The surface this binder covers is mostly helical, with a few loop residues, and it mixes aromatic, polar and charged side chains. It belongs to the xylose activator XylR, an AraC-family protein from Enterobacterales, and the sequence used here may be a single domain of it.

Target: MPAKAIKVEQVLDAVGISRSNLEKRFKEEVGETIHTVIHSEKLEKARSLLVSTSLSINEISQMCGYPSLQYFYSVFKKEYDVTPKEYRDRHSEVML

The binder is a 112-residue nanobody whose three variable loops are CDR1, CDR2 and CDR3. Residues are numbered sequentially along each chain, not by an antibody scheme.

Starting design: EVQLVESGGGLVQAGGSLRLSCVASGISIGSYGRAWYRQPPGNERDWVATIIGDDTDYADSVKGRFTVSRDNAKNTLYLQMNSLEPEDTATYYCWDDRYSIWGQGTLVTVSS

Modelled complex:
């Protein structure tokens, strides 16, 4: 995010539509729930930053909008089967 | 419409137990991640435990004493806290990854 600074609730309030209506319309148009897309985008951003930058894993976690470093480790490992550090160690050597 | 409400906090003596509940409304059952955090008086909010699917993870300070679980039929996340210490005194919050939302918190006070 910039999207972390803009929450779904802020959009709903600004345009005066219900969360149920927004979620239904989004799923109809995109084929995925809005949360699933946001979840995937946050993880892909984190993955990209791990391999392309020297930012600390904590900084990456914060930039991607996770509530804590520990939660980031949990969700990243669930998706990629390795920790963020292990992922970086395996891939970032290509980025010298 | 989407809310998390924590309950079960209160005053307990050191060595005692409490079970906290976090009831979600407006959210369907799923495997999205959920977590417990706590904010001790005068301190920053600290991670306590995470549950994603069947995988659980705990802060070192609570391992062996706290257990996170869920009941998907009741849309409820639990935190069982045993062998409580004064250092566990904090406001406890649940967090839901699906909507990136926090509950309002429930106060736990552990007296010596």
């Amino acid at each position: 995010m910039p999207a972390k600074a803009i929450k779904v609730e802020q959009v709903l309030d600004a345009v005066g539509i219900s969360r149920s209506n927004l979620e239904k319309r989004f799923k109809e148009e995109v084929g995925e729930t809005i949360h699933t897309v946001i979840h995937s985008e946050k993880l892909e951003k984190a993955r990209s930053l791990l391999v392309s930058t020297s930012l600390s894993i904590n900084e990456i976690s914060q930039m991607c909008g996770y509530p804590s470093l520990q939660y980031f480790y949990s969700v990243f490992k669930k998706e990629y089967d390795v920790t963020p550090k292990e992922y970086r160690d395996r891939h970032s050597e290509v980025m010298l | 419409e989407v809310q998390l409400v924590e309950s079960g906090g209160g005053l307990v003596q050191a060595g005692g137990s409490l079970r906290l509940s976090c009831v979600a409304s407006g959210i369907s059952i799923g495997s999205y991640g959920r977590a417990w955090y706590r904010q001790p008086p005068g301190n920053e909010r600290d991670w306590v435990a995470t549950i994603i699917g069947d995988d659980t993870d705990y802060a070192d300070s609570v391992k062996g004493r706290f257990t996170v679980s869920r009941d998907n039929a009741k849309n409820t996340l639990y935190l069982q806290m045993n062998s409580l210490e004064p250092e566990d005194t904090a406001t406890y919050y649940c967090w839901d990854d699906r909507y990136s939302i926090w509950g309002q918190g429930t106060l736990v006070t552990v007296s010596s």

Every structure and binding effect below comes from computation, and none has been measured. Each round alters the best design so far and is judged against it.

## Round 1: positions 32 and 53

Good or bad for binding: p.Tyr32Phe in CDR1 together with p.Gly53Asp in CDR2?

Prediction: Good, and both changes are carried forward. The binder's Tyr32 rests against target His35, while Phe32, lacking the hydroxyl, touches His39 as well. Gly53 has no steady partner, but Asp53 forms a salt bridge with target Lys78, which already pairs with the binder's Asp55. Binder Ile52 loses touch with target Tyr71. Either the wider ring contact or the added charge pair could explain the gain.

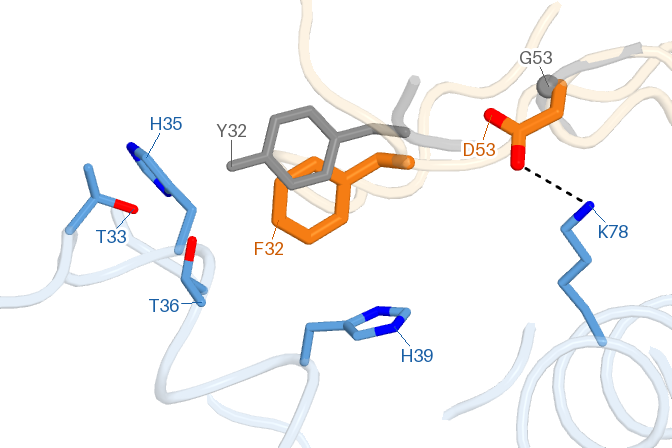
Changes p.Tyr32Phe and p.Gly53Asp near target His35, His39 and Lys78, with old side chains in gray, new ones in orange and target residues in blue. These views use one predicted model apiece and draw its polar contacts as dashes; the text goes by what most predictions agree on, which may be fewer bonds.

## Round 2: positions 98 and 99

Rate p.Arg98Thr with p.Tyr99Asn, both in CDR3: helps, hurts, or neutral?

Prediction: Hurts, so neither is kept. Thr98 still touches target His35 but lacks the backbone hydrogen bond that Arg98 makes to it. Tyr99 lies against target Val8, Arg19 and His35 and hydrogen-bonds to Glu23 and His35, whereas the smaller Asn99 only bonds to Arg19. Binder Val2 also loses contact with that arginine. Both positions give something up, so the cost cannot be assigned to one.

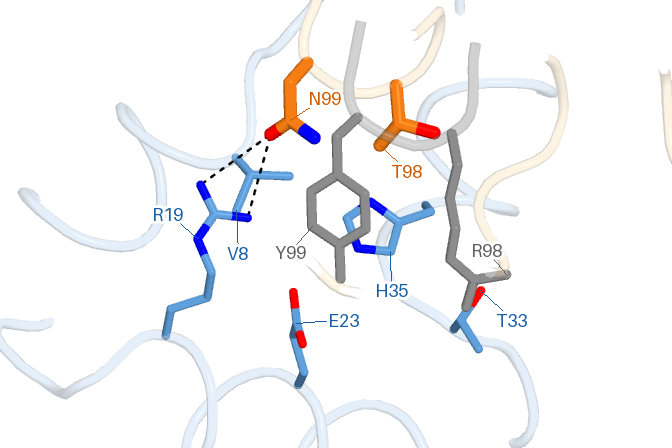
Changes p.Arg98Thr and p.Tyr99Asn with target Val8, Arg19, Glu23 and His35.

## Round 3: position 97

Is p.Asp97Leu, in CDR3, harmful or helpful?

Prediction: Very harmful, apparently, and it is discarded. The binder's Asp97 forms a salt bridge with target Lys42 and both touches and hydrogen-bonds to target Tyr71. With leucine, the model finds no reliable placement for the binder. Leucine is similar in size but can make neither polar interaction, which probably accounts for the loss.

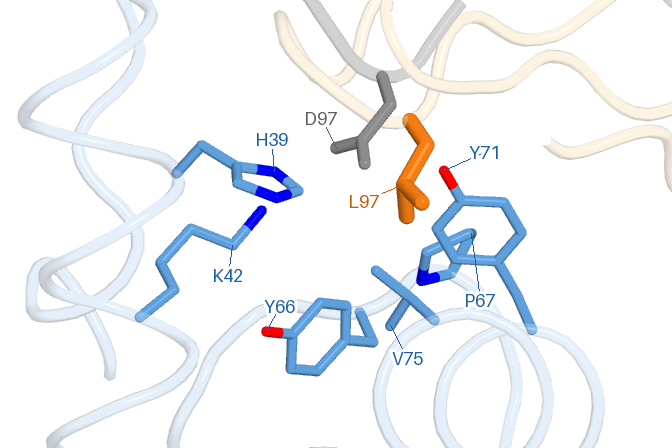
Change p.Asp97Leu laid onto the earlier design's pose, near target His39, Lys42 and Tyr71.

## Round 4: position 97

Good or bad for binding: p.Asp97Ala?

Prediction: Very bad, and Asp97 stays. Again the binder has no dependable position on the target. Alanine is too small to crowd anything, so the likelier problem, as with leucine, is the missing carboxylate beside target Tyr71 and Lys42.

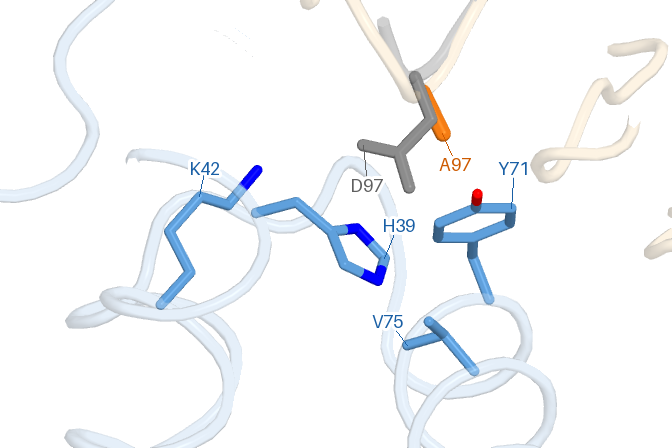
Change p.Asp97Ala overlaid on the earlier pose, with target His39, Lys42, Tyr71 and Val75.

## Round 5: position 98

Rate p.Arg98Phe: helps, hurts, or neutral?

Prediction: Hurts, and Arg98 remains. The new ring touches target Glu23 as well as His35, but the backbone hydrogen bond to His35 disappears, and binder Tyr99 no longer rests against that histidine. The same bond is missing with threonine, suggesting that the set of the loop matters more here than extra side-chain contact.

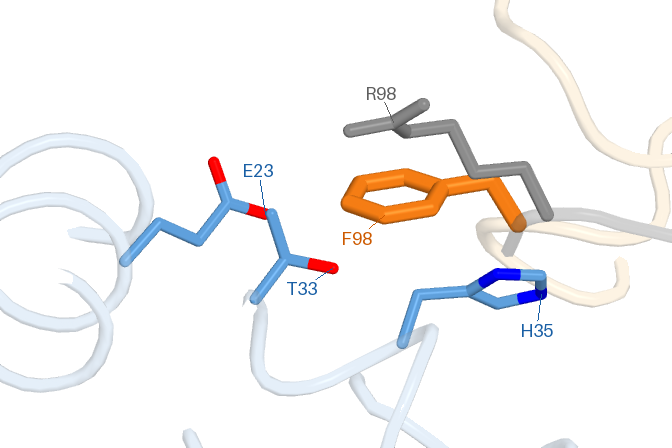
Change p.Arg98Phe with target Glu23, Thr33 and His35.

## Round 6: position 52

Is p.Ile52Phe, in CDR2, harmful or helpful?

Prediction: Strongly harmful, it seems, so it is dropped. The binder's Ile52 sits against Ser74, Val75 and Lys78 on a target helix. With phenylalanine, no trustworthy complex emerges. Both residues are hydrophobic, so shape is the probable issue: a flat ring may not fit where a compact, branched side chain does.

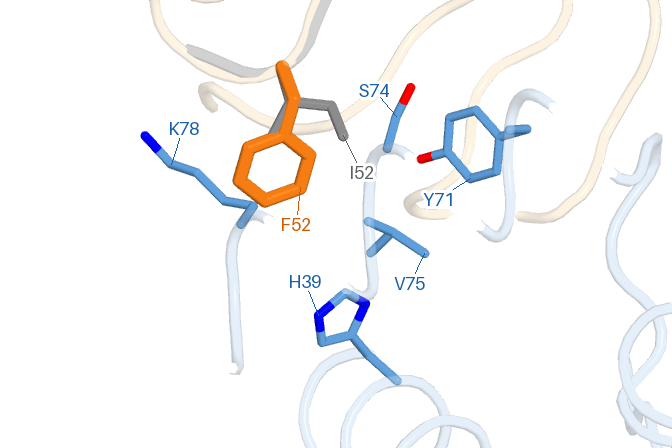
Change p.Ile52Phe placed on the earlier pose, near target Tyr71, Ser74, Val75 and Lys78.

## Round 7: position 99

Good or bad for binding: p.Tyr99Lys?

Prediction: Very bad, and Tyr99 is retained. The tyrosine spans target Val8, Arg19, Glu23 and His35, while the lysine variant cannot be placed with confidence. Lysine could in principle pair with Glu23, but it gives up the aromatic ring and brings positive charge near Arg19, either of which may contribute.

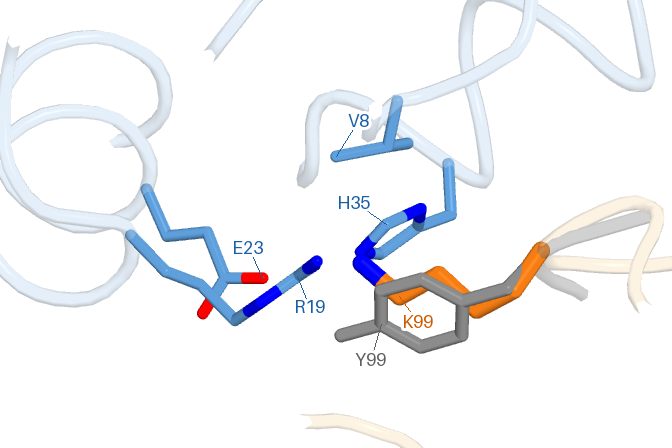
Change p.Tyr99Lys overlaid on the earlier pose, with target Val8, Arg19, Glu23 and His35.

## Round 8: position 100

Rate p.Ser100Asp, in CDR3: helps, hurts, or neutral?

Prediction: Helps, and this becomes the best design so far. The binder's Ser100 merely touches Lys7 in a target loop, whereas Asp100 forms a salt bridge with it. Elsewhere, binder Val2 loses target Arg19, and binder Tyr99 loses its hydrogen bond to target Glu23. The new charge pair appears to outweigh those losses.

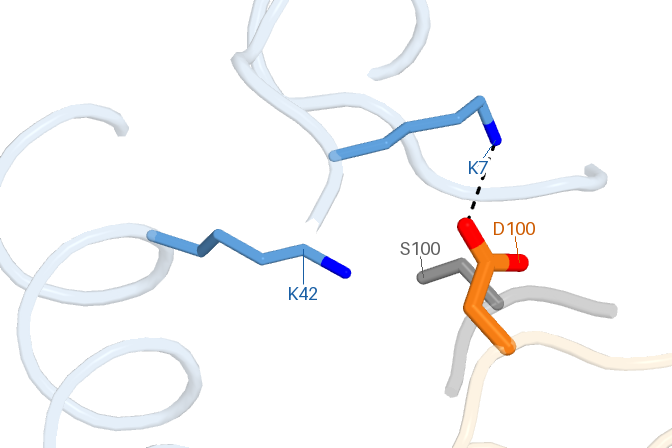
Change p.Ser100Asp with target Lys7 and Lys42.

## Round 9: position 98

Is p.Arg98Asn harmful or helpful?

Prediction: Neither, apparently, so Arg98 stays. Like arginine, Asn98 touches target His35 and keeps the backbone hydrogen bond to it. Arginine's length and charge therefore look dispensable. Across the residues tried here, the designs that keep this bond fare better than those that lose it.

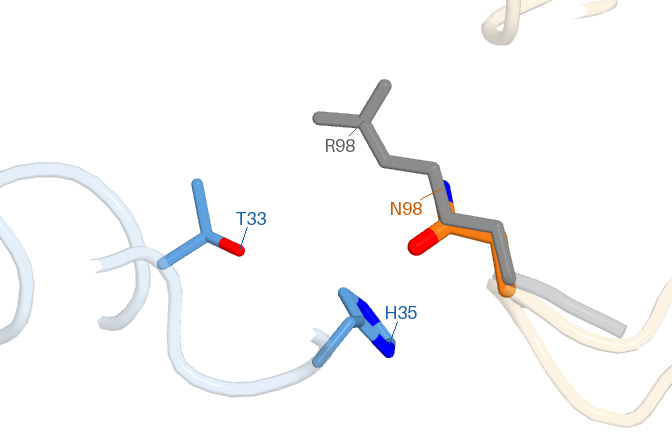
Change p.Arg98Asn with target Thr33 and His35.

## Round 10: positions 53 and 99

Good or bad for binding: p.Asp53Glu together with p.Tyr99Leu?

Prediction: Bad, and neither is adopted. Glu53 preserves the salt bridge with target Lys78 but not the close fit that Asp53 has against it. Tyr99, which by now rests only on target His35, gives way to a leucine with no steady partner. Binder Asp97 gains a hydrogen bond to His35, seemingly too little to compensate. Either change could be responsible.

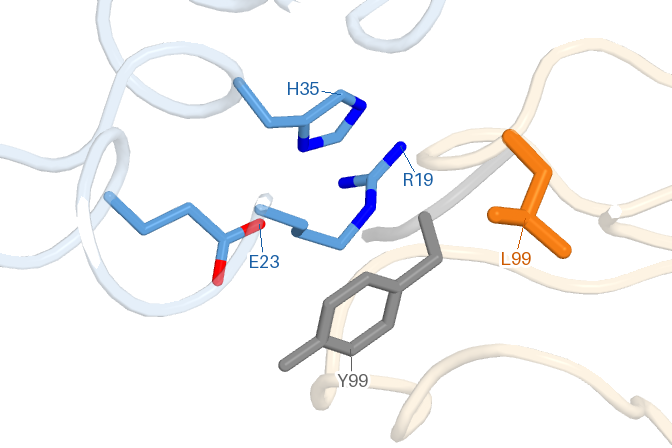
Change p.Tyr99Leu with target Arg19, Glu23 and His35.

## Round 11: position 100

Rate p.Asp100Lys: helps, hurts, or neutral?

Prediction: Hurts badly, and Asp100 is kept. The change removes the salt bridge with target Lys7 and leaves the binder without a credible pose. Repulsion is a plausible cause, since a positive side chain would now face Lys7, with target Lys42 nearby. That fits the earlier gain from making this position acidic.

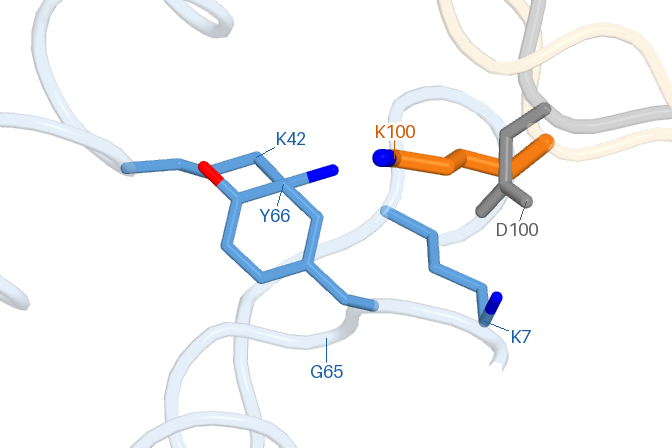
Change p.Asp100Lys laid onto the earlier pose, near target Lys7, Lys42, Gly65 and Tyr66.

## Round 12: position 34

Is p.Arg34Asp, in CDR1, harmful or helpful?

Prediction: Helpful, apparently, and it joins the best design so far. Neither Arg34 nor Asp34 makes steady contact with the target, so contacts do not explain the result. The charge reversal might suit a surface bearing several lysines, or might influence the binder's own loops, but both ideas are conjecture.

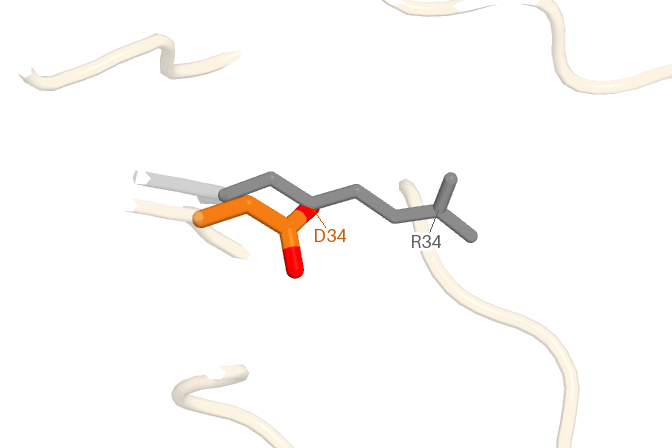
Change p.Arg34Asp, with no target residue close enough to be drawn.

## Round 13: positions 32 and 97

Good or bad for binding: p.Phe32Tyr together with p.Asp97Met?

Prediction: Very bad, so both are set aside. Beforehand, binder Phe32 touches target His35 and His39, and binder Asp97 hydrogen-bonds to target Tyr71. Afterwards, the model cannot settle on a complex. Methionine is the stronger suspect, because other nonpolar residues at 97 fare similarly and the starting design accommodates Tyr32, but this pairing does not isolate it.

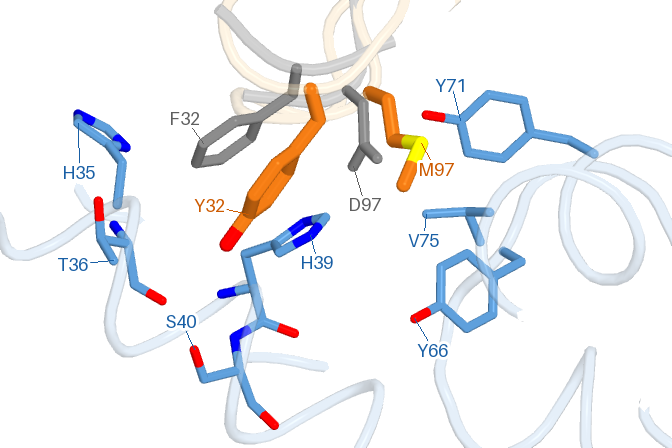
Changes p.Phe32Tyr and p.Asp97Met overlaid on the earlier pose, with target His35, His39 and Tyr71.

## Round 14: position 97

Rate p.Asp97Glu: helps, hurts, or neutral?

Prediction: Neutral, and Asp97 stays. Glu97 keeps both the contact and the hydrogen bond with target Tyr71, and it adds a bond to target His39 without a clear benefit. Set beside leucine, alanine and methionine, this suggests that the carboxylate matters more than the exact length of the side chain.

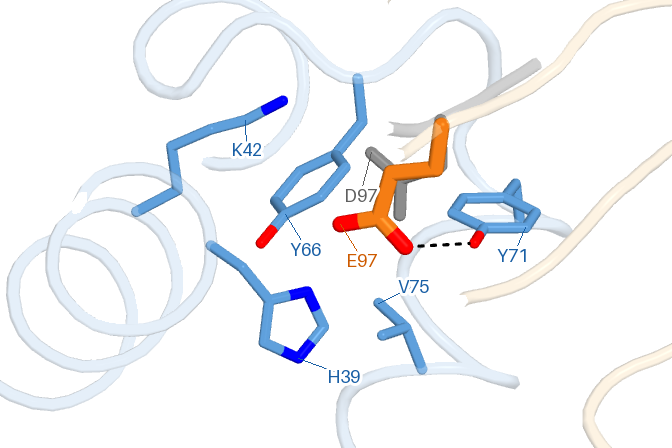
Change p.Asp97Glu with target His39, Lys42 and Tyr71.

## Round 15: positions 53 and 100

Is p.Asp53Pro together with p.Asp100Gln harmful or helpful?

Prediction: Harmful, it appears, and both aspartates remain. Pro53 trades the salt bridge with target Lys78 for a backbone hydrogen bond. Gln100 gives up the bridge with target Lys7 and only grazes Ile6, Lys7, Ile38 and Lys42. Binder Phe32 gains contact with target Thr36, but binder Asp55 loses its own bridge to Lys78, and Ile52 loses target Tyr71 and Val75. The vanished charge pairs are a likely cause, though the share of each change is unknown.

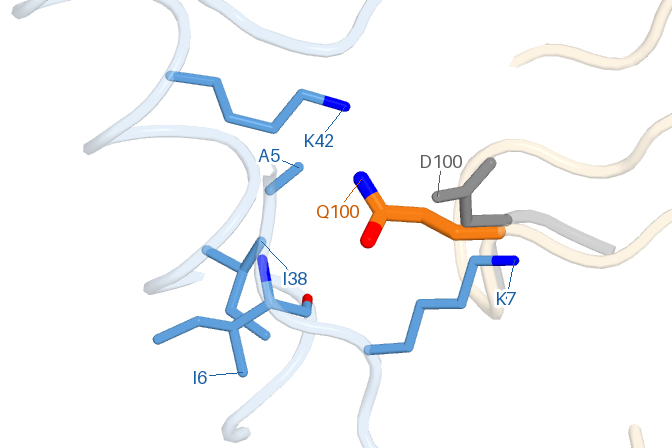
Change p.Asp100Gln with target Ile6, Lys7, Ile38 and Lys42.

## Round 16: positions 33 and 52

Good or bad for binding: p.Gly33Ile in CDR1 together with p.Ile52Leu in CDR2?

Prediction: Very bad, and neither is kept. Binder Gly33 hydrogen-bonds through its backbone to target Tyr71, and Ile52 fits against Tyr71, Ser74, Val75 and Lys78. The variant has no convincing placement. Added bulk at 33 could block the approach to Tyr71, or leucine's different branching could spoil the fit at 52. The two effects cannot be separated.

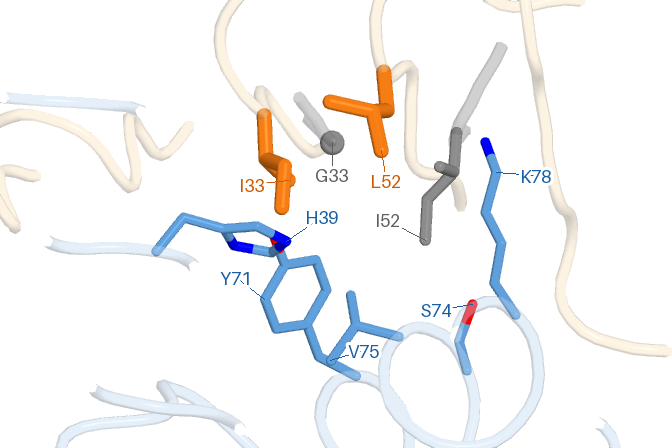
Changes p.Gly33Ile and p.Ile52Leu placed on the earlier pose, near target Tyr71, Ser74, Val75 and Lys78.

## The resulting design

The best design overall comes from round 12 and carries p.Tyr32Phe, p.Arg34Asp, p.Gly53Asp and p.Ser100Asp. It is predicted to be far better than the start, although confidence in its interface is only moderate.

Final design: EVQLVESGGGLVQAGGSLRLSCVASGISIGSFGDAWYRQPPGNERDWVATIIDDDTDYADSVKGRFTVSRDNAKNTLYLQMNSLEPEDTATYYCWDDRYDIWGQGTLVTVSS

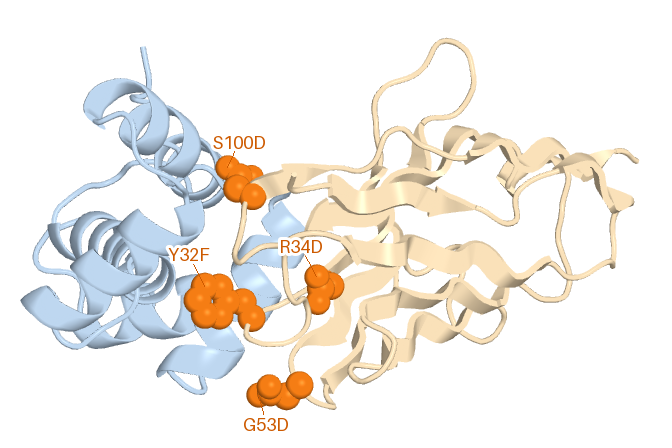
The whole final complex, with the target in pale blue, the binder in pale orange and side chains that differ from the start as orange spheres.

## What this target wants

The modelled interface centers on target Tyr71, which meets binder Gly33, Thr50, Ile52, Trp95 and Asp97. Here the predictions favor an acid at 97, either aspartate or glutamate, and keeping isoleucine at 52 and glycine at 33, though the glycine is never tested alone. Next door, binder Tyr37, Trp47, Trp95 and Trp102 cover target Pro67, Ser68 and Gln70, but no round varies them.

Around target His35, the predictions favor phenylalanine at 32, tyrosine at 99 and a residue at 98 that preserves the backbone hydrogen bond, as arginine and asparagine do. Target lysines are best met by acids: binder Asp100 for Lys7, and Asp53 and Asp55 for Lys78. The support for Phe32 and Asp53 comes only from paired changes, and Asp34 is favored for reasons that remain unclear.

The predictions weigh against nonpolar residues at 97, phenylalanine at 52 or 98, and lysine at 99 or 100.